User: The target is a bacterial CdiA-CT RNase A domain-containing protein from Enterobacterales.

Target sequence: MSSTFKNLNVAESVISRAIYYKRANIKSLLGGGNRGGRLTIVYPAGQEIGYGFSRGSTQRISMRSVRIVIELKEYNGKPYYILTAFPTP

Starting binder: MSVKEEVEELKKLMKKDKKKLLKKIKKIKDPIEMLEHLIIYMMGESEKIEVVLEKVLKEKDGEKEIEELKKLMEENEKFVEKVLEKIVEKLKAQ

In silico complex, binder last:
């Protein structure tokens, strides 16, 4: 499945709300209080914020939530963070 | 515009966007607000890259441009990691 936001203004609004909603969990993960790993934020926007397509389909899927993933990983003995954000149903 | 020119314009735009992000973050005290702007930067660049990638994939001889886009994506990932590391440093100092 692939998805995109309607526009950057909508993306900014919903991402800001999602980050604020989970600010304590983000601080815990990034500030060293979490055991590491992965924080997944799914924030229902209450309105359509984007659209996507399931694999093999041309039919549009309305996206009403944002998914933000913050992940602590290790590569060649060095810690680093991966950050992604995209609309979901 | 040719796909080669599209990739070159993307490079220029992303360089400008990096400077804008760094200037904005410099004015922000709250690490969580910095993170918000970093995520929005990522989404904006991902969308711009996807638009150019779709055009390159329609090109019969676009293999070089695909490799340039891969390199650009990798460079952007490293930039995001560096900014995020600084945000994390500020979080730990609170």
């Amino acid at each position: 499945m692939s998805s995109t936001f309607k526009n950057l203004n909508v993306a900014e609004s919903v991402i800001s709300r999602a980050i604020y909603y989970k600010r304590a969990n983000i601080k815990s993960l990034l500030g060293g209080g979490n055991r590491g790993g992965r924080l997944t934020i799914v924030y229902p926007a209450g309105q359509e914020i984007g659209y996507g397509f399931s694999r093999g389909s041309t039919q549009r899927i309305s996206m009403r939530s944002v998914r933000i993933v913050i992940e602590l990983k290790e590569y060649n003995g060095k810690p680093y963070y991966i950050l992604t954000a995209f609309p979901t149903p | 515009m040719s796909v080669k020119e599209e990739v070159e314009e993307l490079k220029k735009l992303m360089k400008k966007d990096k400077k804008k992000l760094l200037k904005k973050i410099k004015k922000i005290k709250d690490p969580i607000e910095m993170l918000e702007h970093l995520i929005i930067y990522m989404m904006g660049e991902s969308e711009k890259i996807e638009v150019v990638l779709e055009k390159v994939l329609k090109e019969k001889d676009g293999e070089k441009e695909i490799e340039e886009l891969k390199k650009l994506m990798e460079e952007n990932e490293k930039f995001v990691e560096k900014v995020l590391e600084k945000i994390v440093e500020k979080l730990k100092a609170q």

All structures and binding effects here come from computation, not measurement.

On the binder's second helix, Ile32 touches target Arg23, Ile26 and Lys27, and Ile40 touches target Glu12 and Ile15. Can a p.Ile32Phe, p.Ile40Asn mutant out-bind the start?

Reply: No, it is predicted to fall far short, with no reliable pose. Phenylalanine may crowd its site, or polar asparagine may spoil hydrophobic packing.

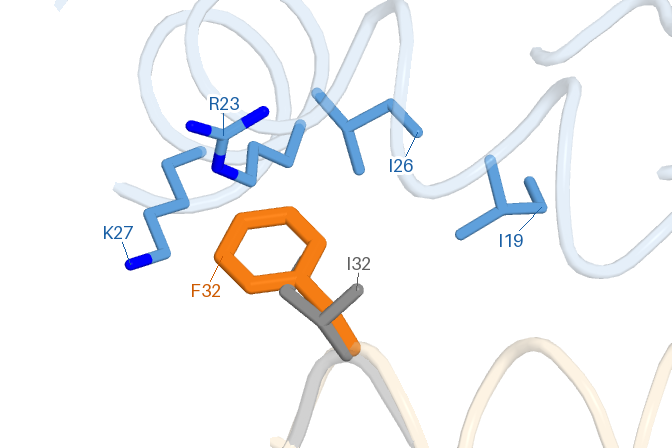
p.Ile32Phe, overlaid on the starting pose near Arg23, Ile26 and Lys27, with the old side chain gray, the new orange and target residues blue. In every panel, a dashed line is a polar contact in that particular model; a bond that most other predictions lack is treated as absent in the text.

User: Binder Glu36 hydrogen-bonds to target Ser16, and Val88, on helix three, meets target Leu30 and Tyr81. What is expected of p.Glu36Tyr with p.Val88Ile?

Reply: Binding is likely impaired. Ile88 keeps the same partners, while Tyr36 rests against target Glu12, Ile15 and Ser16 without the hydrogen bond, a possible cause.

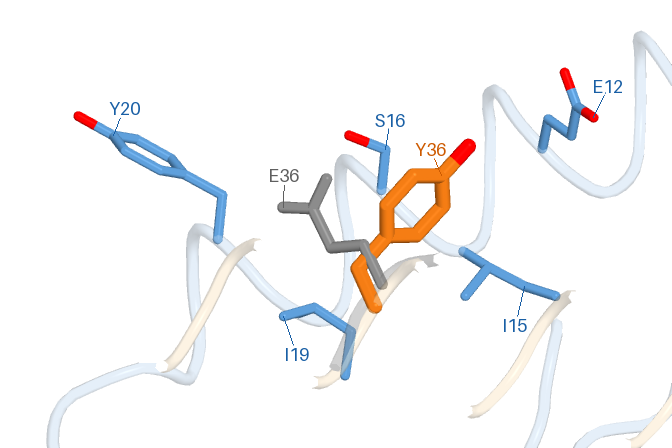
p.Glu36Tyr near target Glu12, Ile15 and Ser16.

User: Binder Lys92 touches target Gly31. Which way would p.Lys92Arg move binding?

Reply: Upward, most likely, making this the best design so far. Arg92 hydrogen-bonds to target Asn34 and the backbone of Leu30 and Gly33. Its branched guanidinium probably bridges this helix end and loop better than lysine's amine.

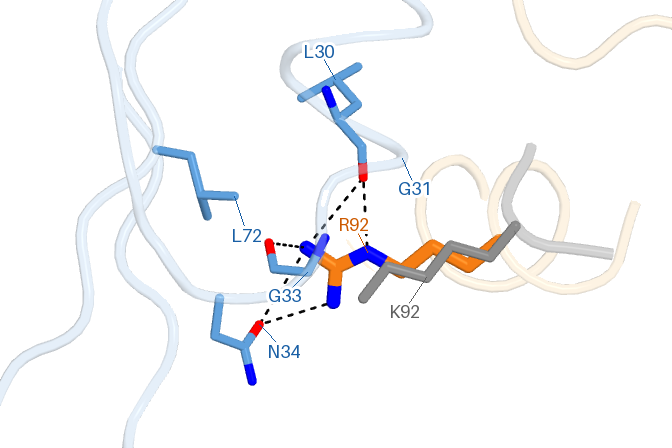
p.Lys92Arg near target Leu30, Gly33 and Asn34.

User: With p.Glu36Tyr and p.Arg92Lys replacing those hydrogen-bonding residues, does the binder hold on more or less avidly?

Reply: Less avidly, the predictions suggest. Tyr36 again lacks the bond to target Ser16, and Lys92 merely touches target Gly31. Losing arginine could alone explain the drop.

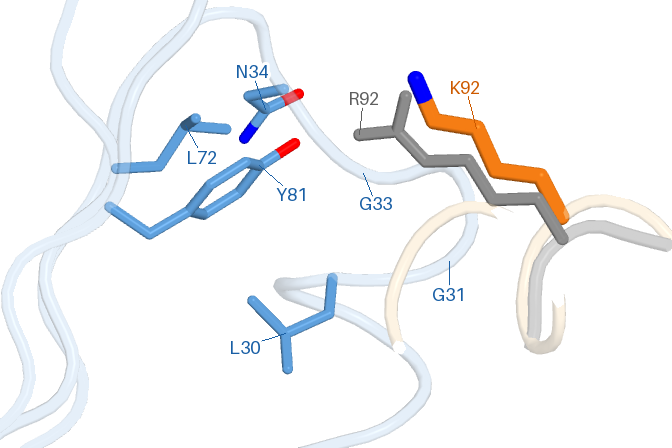
p.Arg92Lys near target Gly31, Gly33 and Asn34.

User: Binder Leu38 touches target Leu83, and Leu91 touches target Lys27 and Leu30. Is p.Leu38Tyr with p.Leu91Asp likely to strengthen binding?

Reply: No, it probably weakens it greatly, and no dependable pose emerges. Tyrosine may be too bulky, or aspartate's charge costly beside target Leu30.

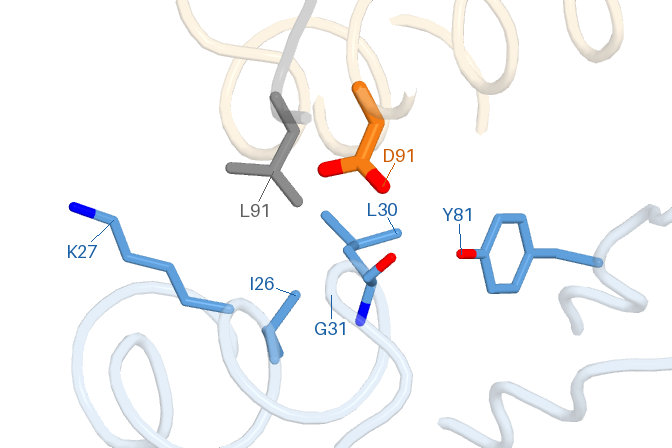
p.Leu91Asp near target Lys27 and Leu30.

User: Binder Met42 lies against target Leu83 and Thr84, and Leu84 against target Tyr81. Can p.Met42Asp with p.Leu84Met beat the best design so far?

Reply: Yes, by a large predicted margin, and both edits join Arg92. Asp42 only grazes target Leu83, while Met84 reaches target Leu30, Tyr81 and Leu83. Binder Glu81 gains a hydrogen bond to target Tyr81's backbone, though a few contacts elsewhere fade. Flexible methionine may fill this hydrophobic patch better, but neither edit is tested alone.

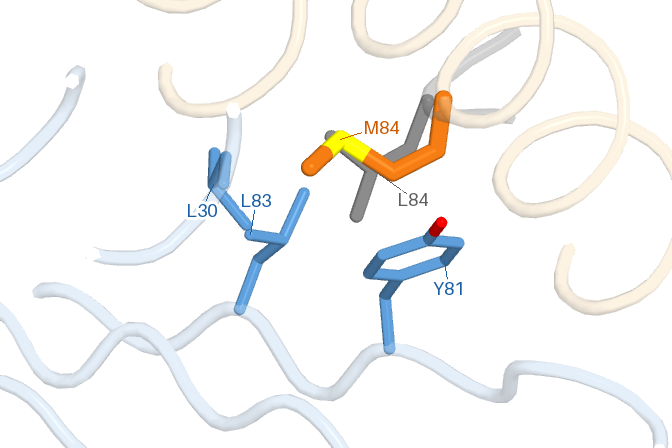
p.Leu84Met near target Leu30, Tyr81 and Leu83.

User: Binder Met43 now sits against target Phe5, Ala11 and Ile15. What is the outlook for p.Met43Gly?

Reply: Binding is likely to be severely impaired, with no trustworthy pose. Glycine presumably leaves that hydrophobic patch uncovered and may loosen the binder's helix.

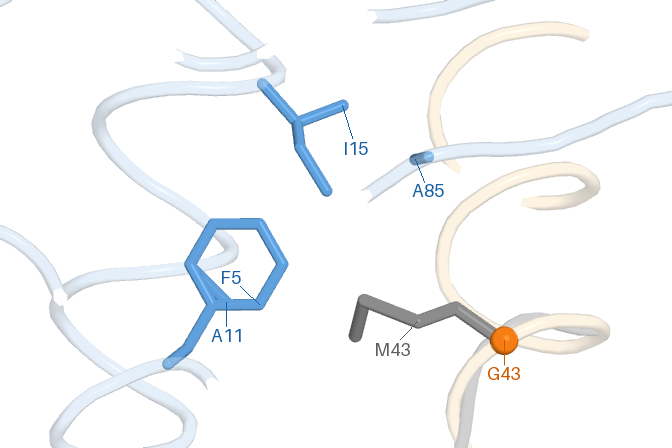
p.Met43Gly, overlaid on the earlier pose near target Phe5, Ala11 and Ile15.

User: Binder Leu91 touches target Leu30. Where would p.Leu91Ile take binding?

Reply: Probably nowhere, so Leu91 stays. Isoleucine keeps that contact, suggesting that either hydrophobic shape serves. Binder Arg92 regains hydrogen bonds to the target's loop without evident benefit.

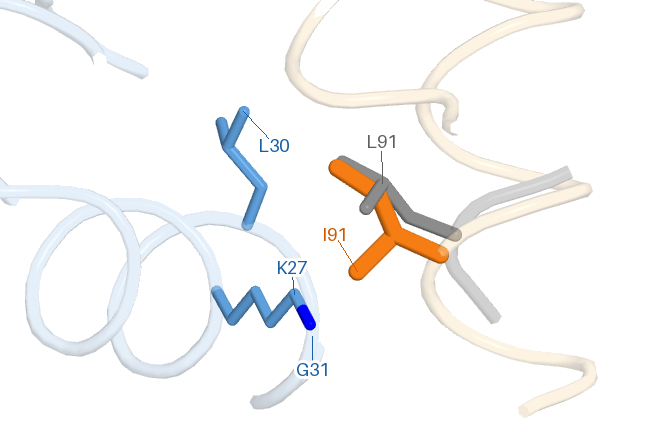
p.Leu91Ile near target Leu30.

User: Binder Glu50 has no lasting target contact, while Met84 meets target Leu30, Tyr81 and Leu83. Is binding more or less avid after p.Glu50Asn and p.Met84Phe?

Reply: Less avid, as modelled. Asn50 stays clear and Phe84 keeps methionine's partners, but binder Leu35, Met43 and Glu81 lose contacts. The rigid ring may disturb the fit, though its effect isn't isolated.

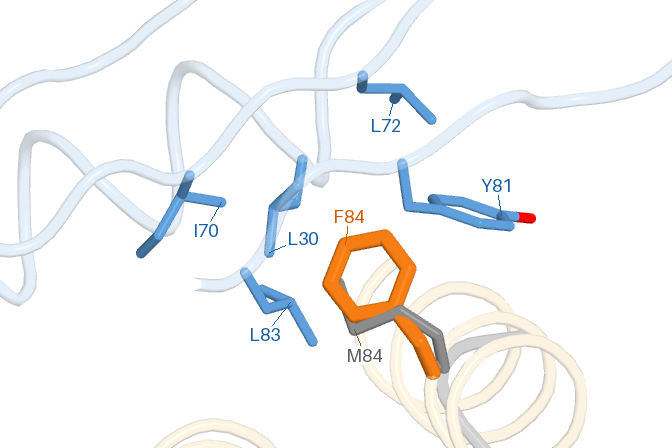
p.Met84Phe near target Leu30, Tyr81 and Leu83.

User: Binder Glu47 just brushes target Thr4. Should p.Glu47Ser strengthen binding?

Reply: No, it is probably neutral and isn't kept. Serine makes no persistent contact, so that peripheral touch seems dispensable.

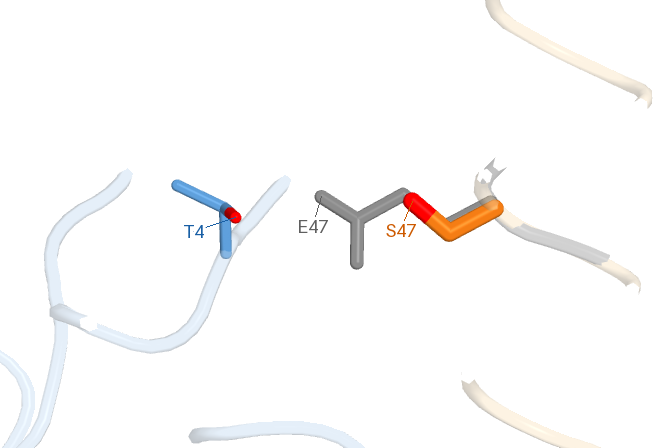
p.Glu47Ser near target Thr4.

User: Ile25, on the binder's first helix, sits off the interface. Can p.Ile25Leu outdo the best design so far?

Reply: No, a tie is predicted, and Ile25 stays. Leucine is chemically similar and likewise stays clear of the target.

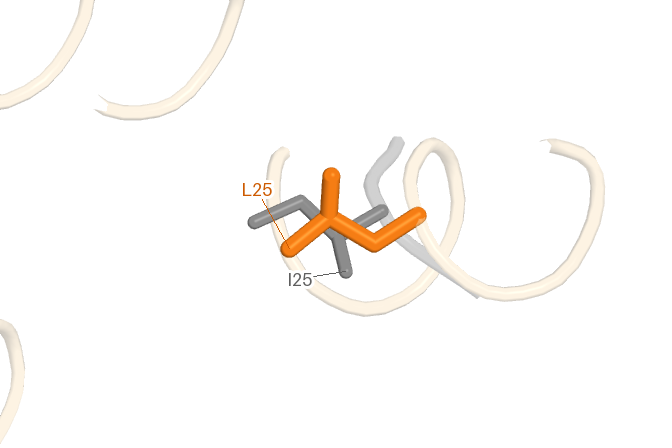
p.Ile25Leu, with no target residue close enough to draw.

User: What is expected when p.Met43Gly, at the target's Phe5 patch, joins p.Glu50Asn, off the interface?

Reply: Binding is likely impaired. A pose forms this time, but neither new residue steadily touches the target. Lost methionine packing probably accounts for the drop, though the contacts don't explain why it is milder than with glycine alone.

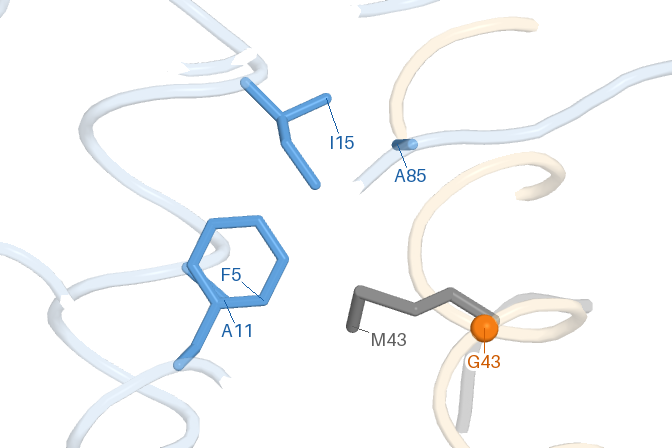
p.Met43Gly near target Phe5, Ala11 and Ile15.

User: Binder Ile40 touches target Glu12 and Ile15, while Glu85 has no steady partner. How would binding move with p.Ile40Val and p.Glu85Val?

Reply: It probably stays flat, and neither is kept. Val40 retains both partners and Val85 skims target Tyr81, so a smaller hydrophobic residue seems adequate at 40.

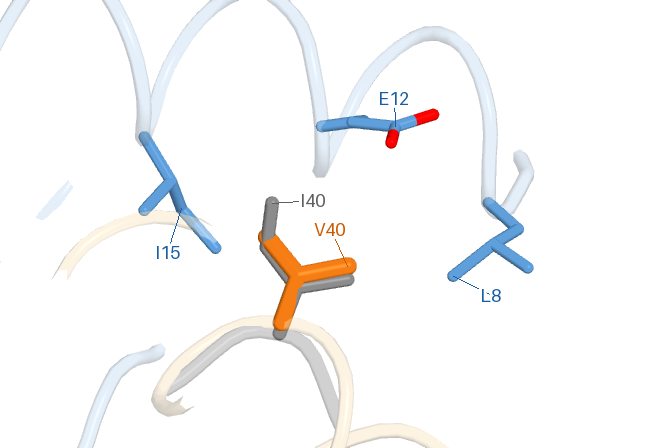
p.Ile40Val near target Glu12 and Ile15.

User: Binder Ile39 nestles against target Ile19 and Leu83. After p.Ile39Ala, is binding more or less avid?

Reply: Neither, by prediction, so Ile39 remains. Alanine still touches target Leu83, and binder Leu35 picks up target Ile19, perhaps compensating, although Met84 loses some packing.

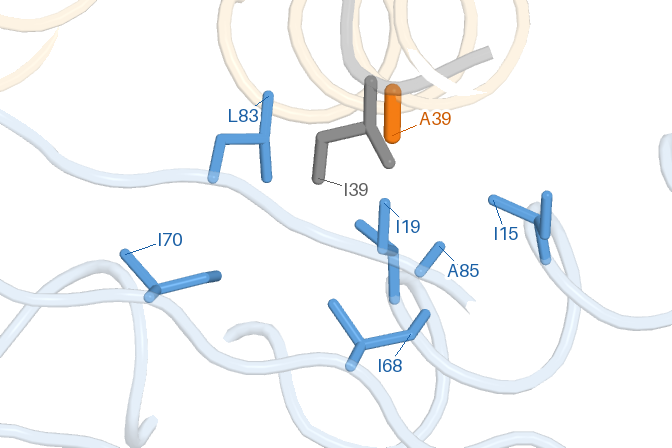
p.Ile39Ala near target Ile19 and Leu83.

User: Is p.Glu85Lys, at that unpartnered binder position, likely to strengthen binding?

Reply: No, it is probably neutral, and Glu85 stays. Lysine only grazes target Pro79 and Tyr81, so charge here seems to matter little.

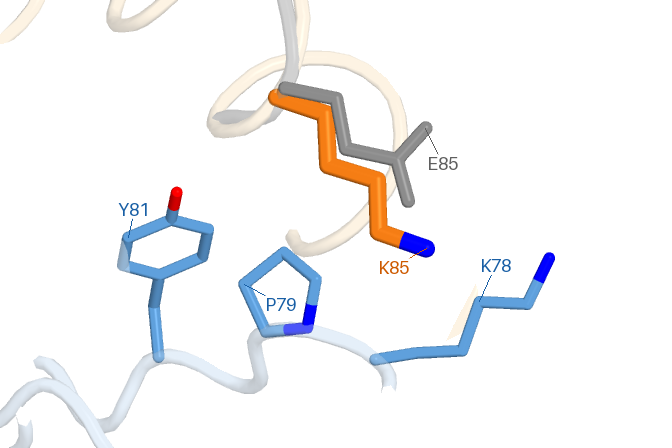
p.Glu85Lys near target Pro79 and Tyr81.

User: Binder Leu35 touches target Ile26 and Leu83, and Glu81 touches target Tyr80 and Tyr81, bonding to the latter's backbone. Can p.Leu35Met with p.Glu81Ser bind better?

Reply: No, the computed result is a tie, and neither carries forward. Met35 keeps target Ile26 and trades Leu83 for Ile19 and Ile70, while Ser81 preserves the hydrogen bond. Both seem to fill the old roles.

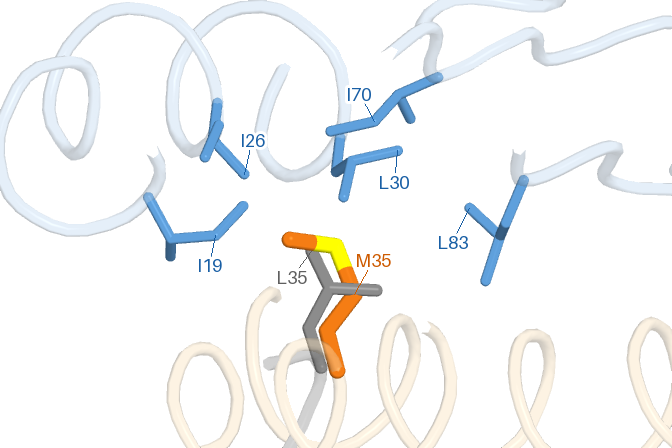
p.Leu35Met near target Ile19, Ile26 and Ile70.

User: What is the forecast for p.Ile39Tyr, where isoleucine meets target Ile19 and Leu83?

Reply: Binding is likely to be heavily impaired. Tyr39 reaches further, to target residues including Ile68 and Ile70, and hydrogen-bonds to target Val69's backbone. But the pose shifts, and binder Leu35, Ile40 and Arg92 lose contacts. Since alanine is tolerated, the ring is probably too large.

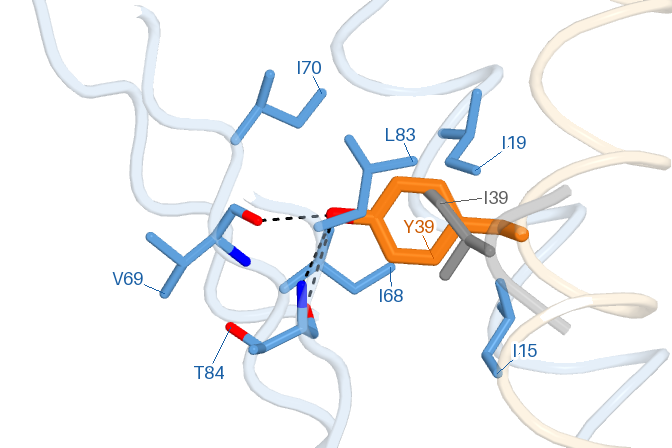
p.Ile39Tyr near target Ile19, Ile68, Val69 and Ile70.

User: Which design is best overall?

Reply: The one carrying p.Met42Asp, p.Leu84Met and p.Lys92Arg, predicted to bind far better than the start.

Final binder: MSVKEEVEELKKLMKKDKKKLLKKIKKIKDPIEMLEHLIIYDMGESEKIEVVLEKVLKEKDGEKEIEELKKLMEENEKFVEKVMEKIVEKLRAQ

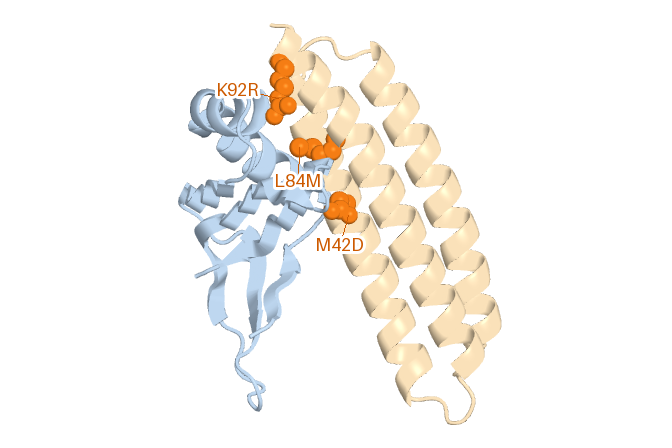
The final complex, target pale blue and binder pale orange, with side chains changed from the start as orange spheres.

User: What does this target want from a binder?

Reply: The predictions favor hydrophobic packing from two helices, edged by polar contacts. On binder helix two, Met43 covers target Phe5, Ala11 and Ile15, with Ile32, Leu35, Leu38, Ile39 and Ile40 extending the nonpolar face. On helix three, Met84, Val88 and Leu91 gather around target Leu30, the first two also meeting Tyr81.

At the edges, they favor arginine at binder position 92, bonding to the end of the target's helix. The best design also pairs binder Asp30 with target Arg23, Glu36 with target Ser16 and Glu81 with target Tyr81's backbone. Asp42 arrives with Met84, so its own value is unknown.

Avoid glycine at binder position 43 and tyrosine at 39. Aromatics at 32, 36, 38 and 84, asparagine at 40 and aspartate at 91 are suspect, though tested only alongside other edits. Positions 25, 47 and 85 look tolerant.